# Fitting a nanobody to a VRR-NUC domain

The surface this nanobody covers is a helix bearing two tryptophans, together with a neighbouring strand and loops, on a VRR-NUC domain protein from Eubacteriales. All structures, and all verdicts on whether binding rises, falls or holds, are computed rather than measured.

Target: MKREGALAGVSDIFLPVARGGYHGLYIELKVKGGKLSTAQEWWLWETECQGYCSKVCFGWIEAKEVIEKYLGGGLKTNVS

Starting nanobody: QVQLVESGGGLVQAGGSLRLSCAASGSISLINPVGWYRQAPGKQRELVAAINSLDETEYADSVKGRFTLSRDNAKNTVYLQMNSLKPEDTAVYYCNVYTDQLYWGQGTQVTVSS

Modelled complex:
């Protein structure tokens, strides 16, 4: 099945490092009050379905905290 | 505490219909993207259908025209109407929702006899 929204909604940051059962980390960066587009919603959902950790972060400080938590194994998949 | 519960599975003759439900308990709203996947024994889990926050739907080619996905926000429930069922539709069906992470239900068995 082809999903055009996945290509249009690609996240801002990708960390190709496996941790916590995930294959890698995607981060969508937003300014405070920013909203996800439908393409971004599809991308986040689809990447999680494929075993990636996908997070929305409002600003660089939050993104840094998520990256550090991910690298330390603090974000764990619950997919069985 | 989030829990997704699938229901509506069962045994049905080929050509029959079933309606699956995916209901969230706790504080999770099913306004977010919700998908249905299925997995037959010995096979990889495959996408069946998905619905986004604007009620736009996507379907696997193998189910287009036979399956219809809908949402009832008042009941915090997503439905998969499965018509013209075939033996190849036999699988455990799982719903999921993405919020701050992906949540999966435990699955409901659908068995289509010839």
């Amino acid at each position: 099945m082809k999903r055009e929204g996945a290509l249009a909604g690609v996240s801002d940051i990708f960390l190709p490092v496996a941790r916590g059962g995930y294959h890698g980390l995607y981060i969508e960066l937003k300014v405070k009050g920013g909203k996800l587009s439908t393409a971004q919603e599809w991308w986040l959902w689809e990447t999680e379905c494929q075993g990636y950790c996908s997070k929305v972060c409002f600003g660089w400080i939050e993104a840094k905290e998520v990256i550090e938590k991910y690298l330390g194994g603090g974000l764990k998949t619950n997919v069985s | 505490q989030v829990q997704l519960v699938e229901s509506g599975g069962g045994l049905v003759q080929a050509g029959g219909s079933l309606r699956l439900s995916c209901a969230a308990s706790g504080s999770i709203s099913l306004i977010n993207p919700v998908g249905w996947y299925r997995q037959a024994p010995g096979k990889q889990r495959e996408l069946v259908a998905a619905i986004n926050s604007l009620d736009e739907t996507e379907y696997a080619d193998s189910v287009k025209g036979r399956f219809t996905l809908s949402r009832d926000n008042a009941k915090n429930t997503v439905y998969l109407q499965m018509n013209s069922l075939k033996p190849e539709d036999t699988a455990v069906y799982y719903c999921n929702v993405y919020t701050d992470q992906l949540y999966w239900g435990q699955g409901t068995q659908v068995t289509v006899s010839s």

Numbering runs sequentially along each chain, not by an antibody scheme. Each candidate mutates the working design, meaning the best nanobody so far, and is compared with it.

## 1. Thr99 to Ala and Gln101 to Arg

Do these two CDR3 mutations reduce binding to the target?

No, they increase predicted binding, and both are kept. Position 99 makes no steady contact before or after. Gln101 only grazes the target, whereas Arg101 hydrogen-bonds to the backbone of target Lys76 and rests against target Asn78. Arginine's reach plausibly helps, though neither mutation is tested alone.

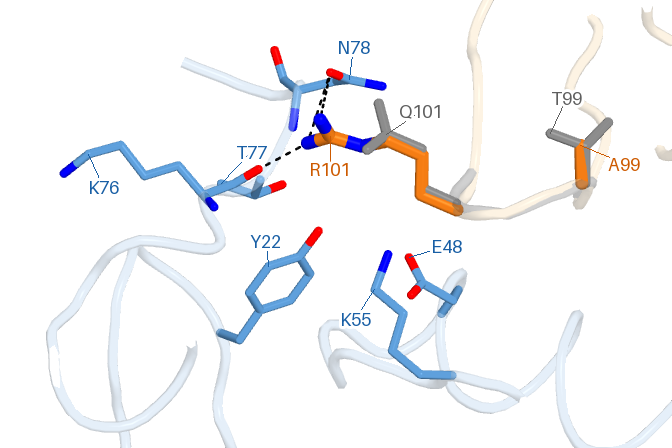
Gln101 to Arg and Thr99 to Ala near target Lys76 and Asn78, with old side chains gray, new ones orange and target residues blue. Here and below, any dashes link polar atoms that lie close in one sampled model; the text goes by what most predictions agree on, which may be fewer bonds.

## 2. Pro33 to Tyr

If the budget covers only candidates that improve binding, does Pro33 to Tyr qualify?

It doesn't; predicted binding drops sharply. In CDR1, Pro33 sits against target Glu41 and Trp45. Tyrosine yields no reliable model of the complex, perhaps because its ring is too large to fit beside the helix.

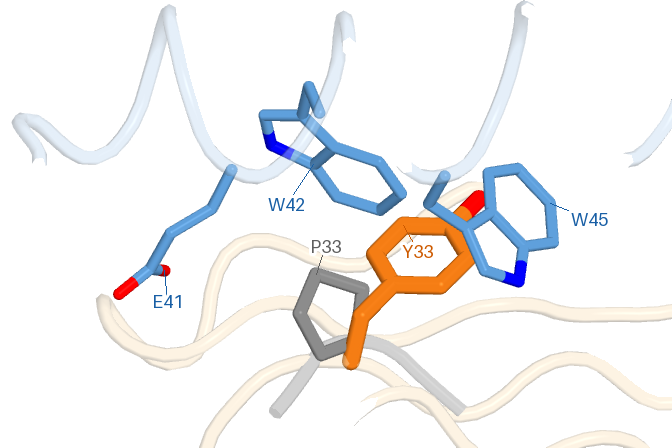
Pro33 to Tyr, overlaid on the earlier pose, with target Glu41, Trp42 and Trp45.

## 3. Pro33 to Val

After Pro33 to Val, does the nanobody bind more or less avidly?

More avidly, by prediction, so Val33 is kept. It retains proline's contacts with target Glu41 and Trp45 and adds target Trp42. A compact, branched hydrophobic group seems to suit the two indole rings.

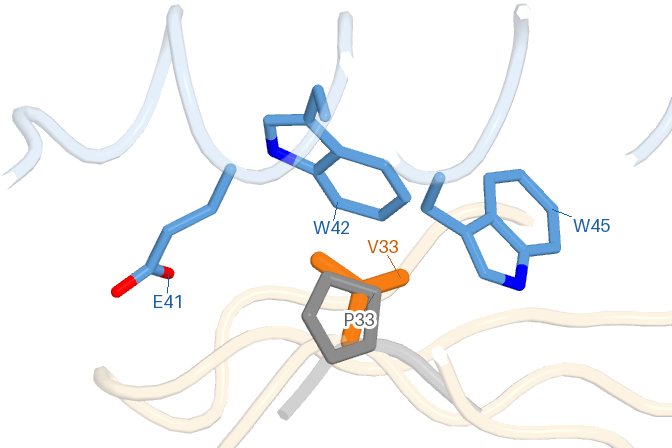
Pro33 to Val beside target Glu41, Trp42 and Trp45.

## 4. Asn52 to Arg

Does Asn52 to Arg reduce binding?

Yes, predicted binding falls steeply. Asn52 in CDR2 lies against target Trp42, while the arginine candidate cannot be placed with confidence. A long, charged side chain may be hard to accommodate here.

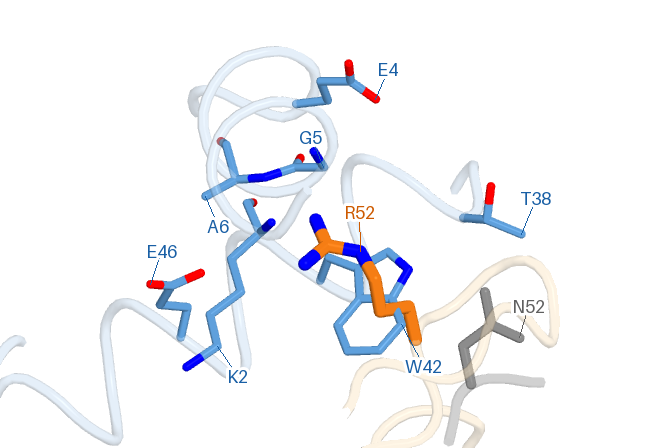
Asn52 to Arg, overlaid on the earlier pose, with target Thr38, Trp42 and Glu46.

## 5. Asn32 to Thr

With room only for improvements, does Asn32 to Thr qualify?

It qualifies; predicted binding goes up, and Thr32 joins the working design. Asn32 has no lasting partner on the target, but threonine settles against target Glu41. This added CDR1 contact may explain the gain.

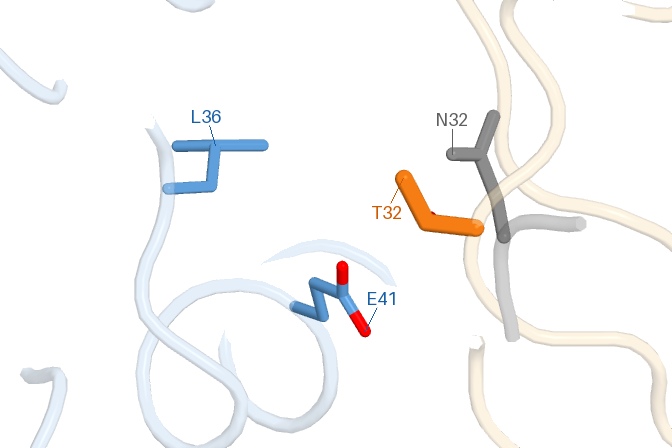
Asn32 to Thr near target Leu36 and Glu41.

## 6. Asn52 to Asp and Leu102 to Ile

After both mutations, is binding more or less avid?

Far less avid, the prediction says. Beforehand, Asn52 touches target Trp42, while Leu102 in CDR3 lies on target Glu48 and Cys49, its backbone hydrogen-bonded to that glutamate. Afterwards no dependable pose emerges, so the new charge, the altered branching or both could be responsible.

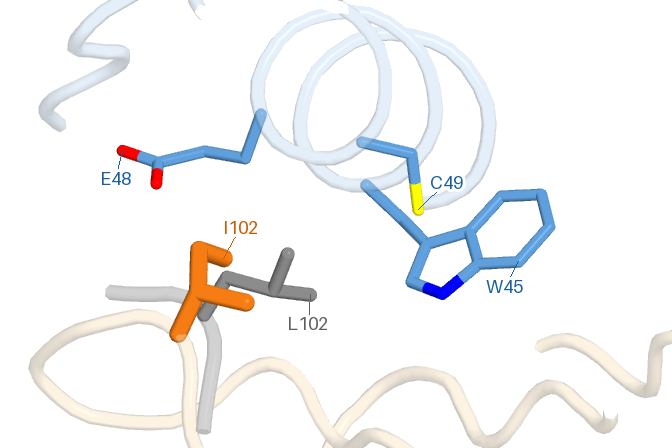
Leu102 to Ile, overlaid on the earlier pose, with target Trp45, Glu48 and Cys49.

## 7. Gly35 to Val

Does Gly35 to Val weaken binding?

Yes, it greatly weakens predicted binding. Gly35 in CDR1 just brushes target Trp45, and with valine the binding pose becomes uncertain. Glycine's lack of a side chain probably leaves room for the tryptophan.

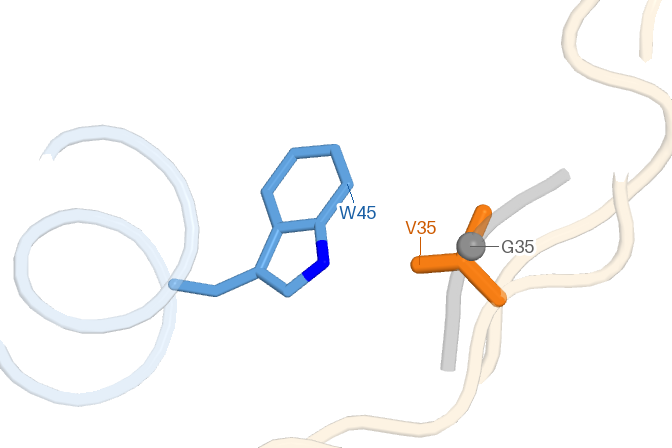
Gly35 to Val beside target Trp45.

## 8. Tyr98 to Gln

If only stronger binders are worth making, does Tyr98 to Gln qualify?

It doesn't; computed binding falls a long way. Tyr98 in CDR3 spans target Leu44, Trp45 and Glu48 and hydrogen-bonds to the backbone of target Ser54. Glutamine keeps only the Trp45 contact, apparently a poor substitute for the broad ring and its hydroxyl. Binder Arg101 also loses a hydrogen bond it makes to target Tyr22 in the working design.

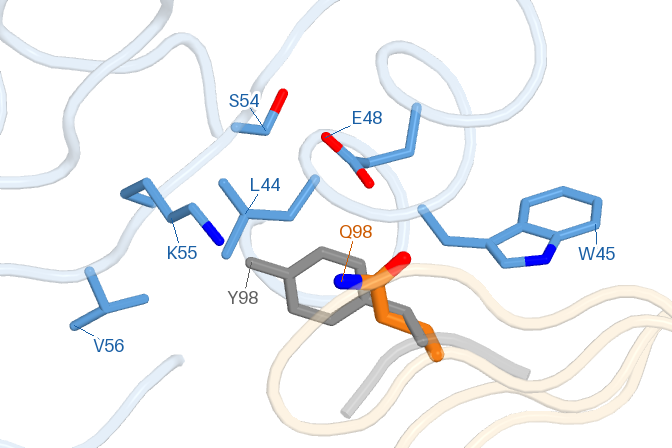
Tyr98 to Gln with target Leu44, Trp45, Glu48 and Ser54.

## 9. Arg101 to Leu

After Arg101 to Leu, does the nanobody bind more or less avidly?

Less avidly, as modelled. Arg101 now hydrogen-bonds to the target at Tyr22, Asn78 and the Lys76 backbone. Leucine's side chain cannot form such bonds and only skims the surface, suggesting that these target loops reward a long polar donor.

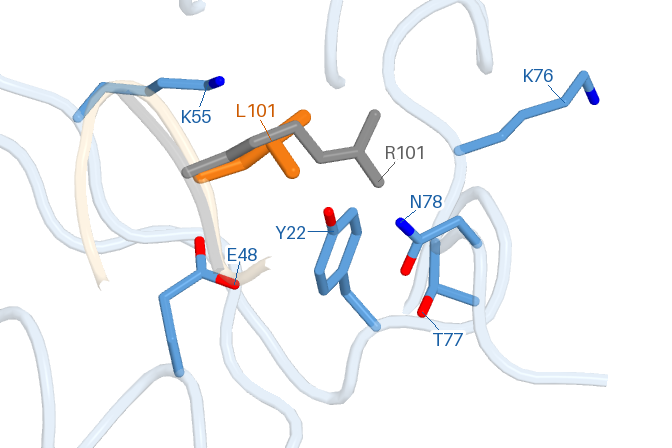
Arg101 to Leu near target Tyr22, Lys76 and Asn78.

## 10. Asn52 to Lys

Does Asn52 to Lys reduce binding?

Yes, the predicted loss is large. Lysine still touches target Trp42, but hydrogen bonds disappear elsewhere: from the binder's Ser53 backbone, Arg101 and Leu102 backbone to target Glu41, Tyr22 and Glu48, respectively. As with arginine, a long cation here seems to disturb how the nanobody sits.

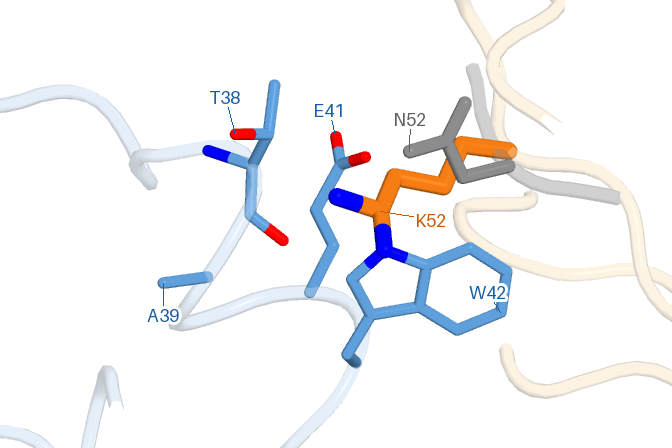
Asn52 to Lys beside target Thr38, Glu41 and Trp42.

## 11. Glu58 to Leu

On a budget reserved for gains, does Glu58 to Leu qualify?

It doesn't; predicted binding is about flat, so Glu58 stays. Either side chain rests on target Trp42, suggesting that this CDR2 contact needs no charge. The bond from binder Arg101 to target Tyr22 is lost without an evident net cost.

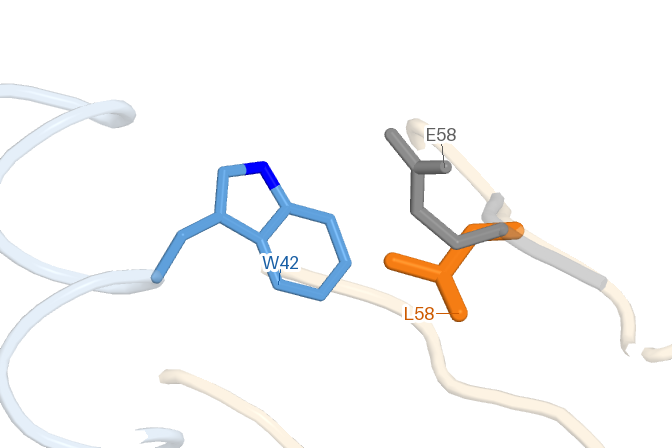
Glu58 to Leu beside target Trp42.

## 12. Ala50 to Val and Asn52 to Ser

After these CDR2 mutations, is binding more or less avid?

Much less avid, by computation. Valine keeps alanine's contacts with target Trp42 and Trp45. Ser52 still meets target Trp42, and both it and binder Glu56 gain hydrogen bonds to target Thr38. However, binder Thr32, Leu54 and Arg101 lose their respective links to target Glu41, Thr38 and Tyr22. Extra bulk at position 50 might shift the loops, but neither mutation is isolated.

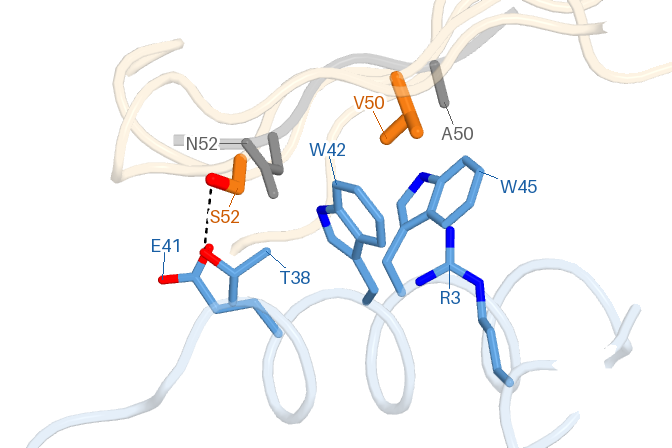
Ala50 to Val and Asn52 to Ser with target Thr38, Trp42 and Trp45.

## 13. Ile51 to Thr and Asn52 to Gly

Does this CDR2 pair reduce binding?

No, predicted binding roughly holds, though the pair is not adopted. Position 51 hardly meets target Trp42 either way, and glycine gives up most of asparagine's contact with it. Binder Glu56 now leans on and hydrogen-bonds to that tryptophan, perhaps compensating for this and for a lost bond between the binder's Ser53 backbone and target Glu41.

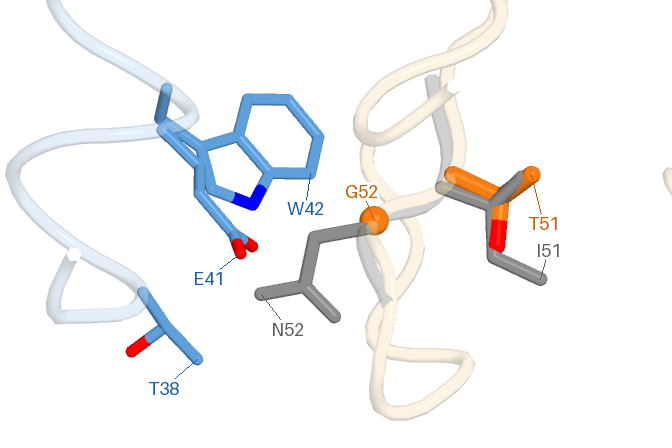
Ile51 to Thr and Asn52 to Gly near target Thr38, Glu41 and Trp42.

## 14. Ile51 to Lys and Leu102 to Asn

If a candidate must improve binding to be made, does this one qualify?

It doesn't; expected binding goes far down. Lys51, like isoleucine, scarcely reaches target Trp42. Asn102 keeps the packing and backbone hydrogen bond with target Glu48 but loses target Cys49. New contacts elsewhere, including binder Trp104 on that cysteine, do not rescue it. Lost hydrophobic packing or a lysine that unsettles CDR2 could each contribute.

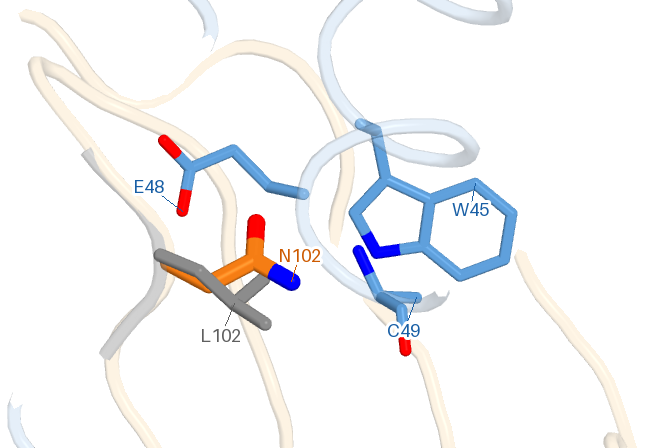
Leu102 to Asn beside target Trp45, Glu48 and Cys49.

## 15. Ala50 to Glu

After Ala50 to Glu, does the nanobody bind more or less avidly?

Far less avidly, the modelling suggests. Alanine's methyl group tucks against target Trp42 and Trp45, while glutamate gives no trustworthy pose. Burying a larger, charged group against those rings is probably costly.

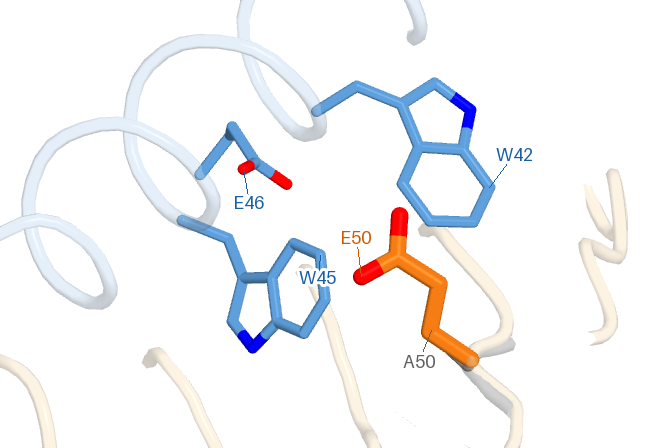
Ala50 to Glu, overlaid on the earlier pose, with target Trp42, Trp45 and Glu46.

## 16. Leu54 to Phe

Does Leu54 to Phe lower binding?

No, predicted binding is about unchanged, and Leu54 remains. In CDR2, leucine touches target Thr38, and phenylalanine extends to target Ser37 and Glu41 as well. Binder Asn52 and Glu56 also gain hydrogen bonds to that threonine. The contacts do not explain why no gain follows.

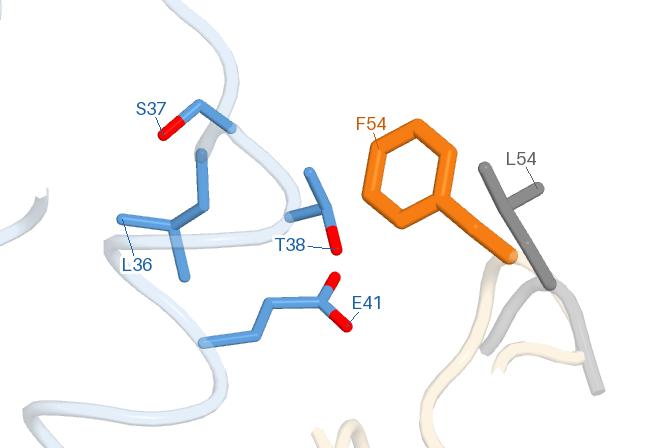
Leu54 to Phe near target Ser37, Thr38 and Glu41.

## 17. Asn96 to Asp

With funds only for better binders, does Asn96 to Asp qualify?

It doesn't; predicted binding declines severely. Asn96 in CDR3 hydrogen-bonds to target Trp45, and aspartate keeps that bond while adding packing. Contacts alone do not account for the loss, though burying a negative charge might.

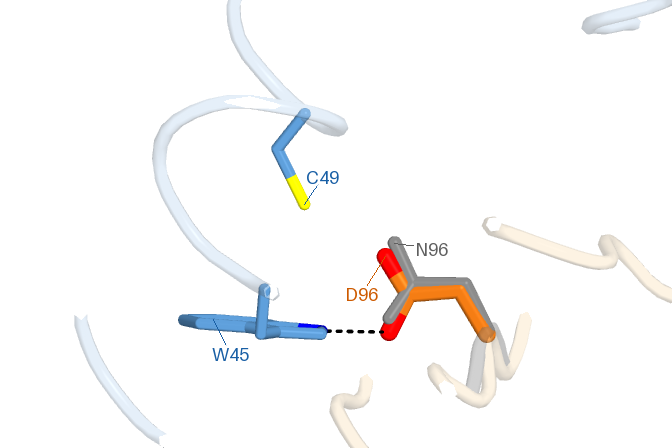
Asn96 to Asp beside target Trp45 and Cys49.

## What this target wants from a binder

The best design is candidate 5, carrying Asn32 to Thr, Pro33 to Val, Thr99 to Ala and Gln101 to Arg. It is predicted to bind far better than the starting nanobody, through a confidently modelled interface.

Final nanobody: QVQLVESGGGLVQAGGSLRLSCAASGSISLITVVGWYRQAPGKQRELVAAINSLDETEYADSVKGRFTLSRDNAKNTVYLQMNSLKPEDTAVYYCNVYADRLYWGQGTQVTVSS

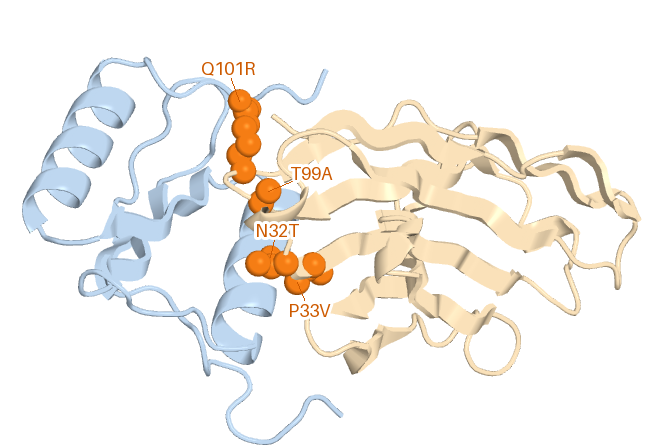
The final complex, with the target pale blue, the binder pale orange and side chains that differ from the start as orange spheres.

The predictions favor compact, uncharged binder residues around target Trp42 and Trp45: Val33, Gly35, Ala50, Asn52 and the hydrogen-bonding Asn96. The binder's framework Tyr37 and Leu47 also cover target Trp45, while its Thr32 and Ser53 engage target Glu41.

In CDR3, they favor aromatic Tyr98 across the helix, Arg101 donating hydrogen bonds to the target loops and, less certainly, hydrophobic Leu102 beside target Cys49. Binder positions 54 and 58 tolerate the hydrophobic replacements tried, without benefit.

They argue against a large ring at binder position 33, added bulk at 35, a larger or acidic residue at 50, long cations at 52, a negative charge at 96, and giving up the ring at 98 or the donor at 101. Extra contacts alone do not ensure better predicted binding.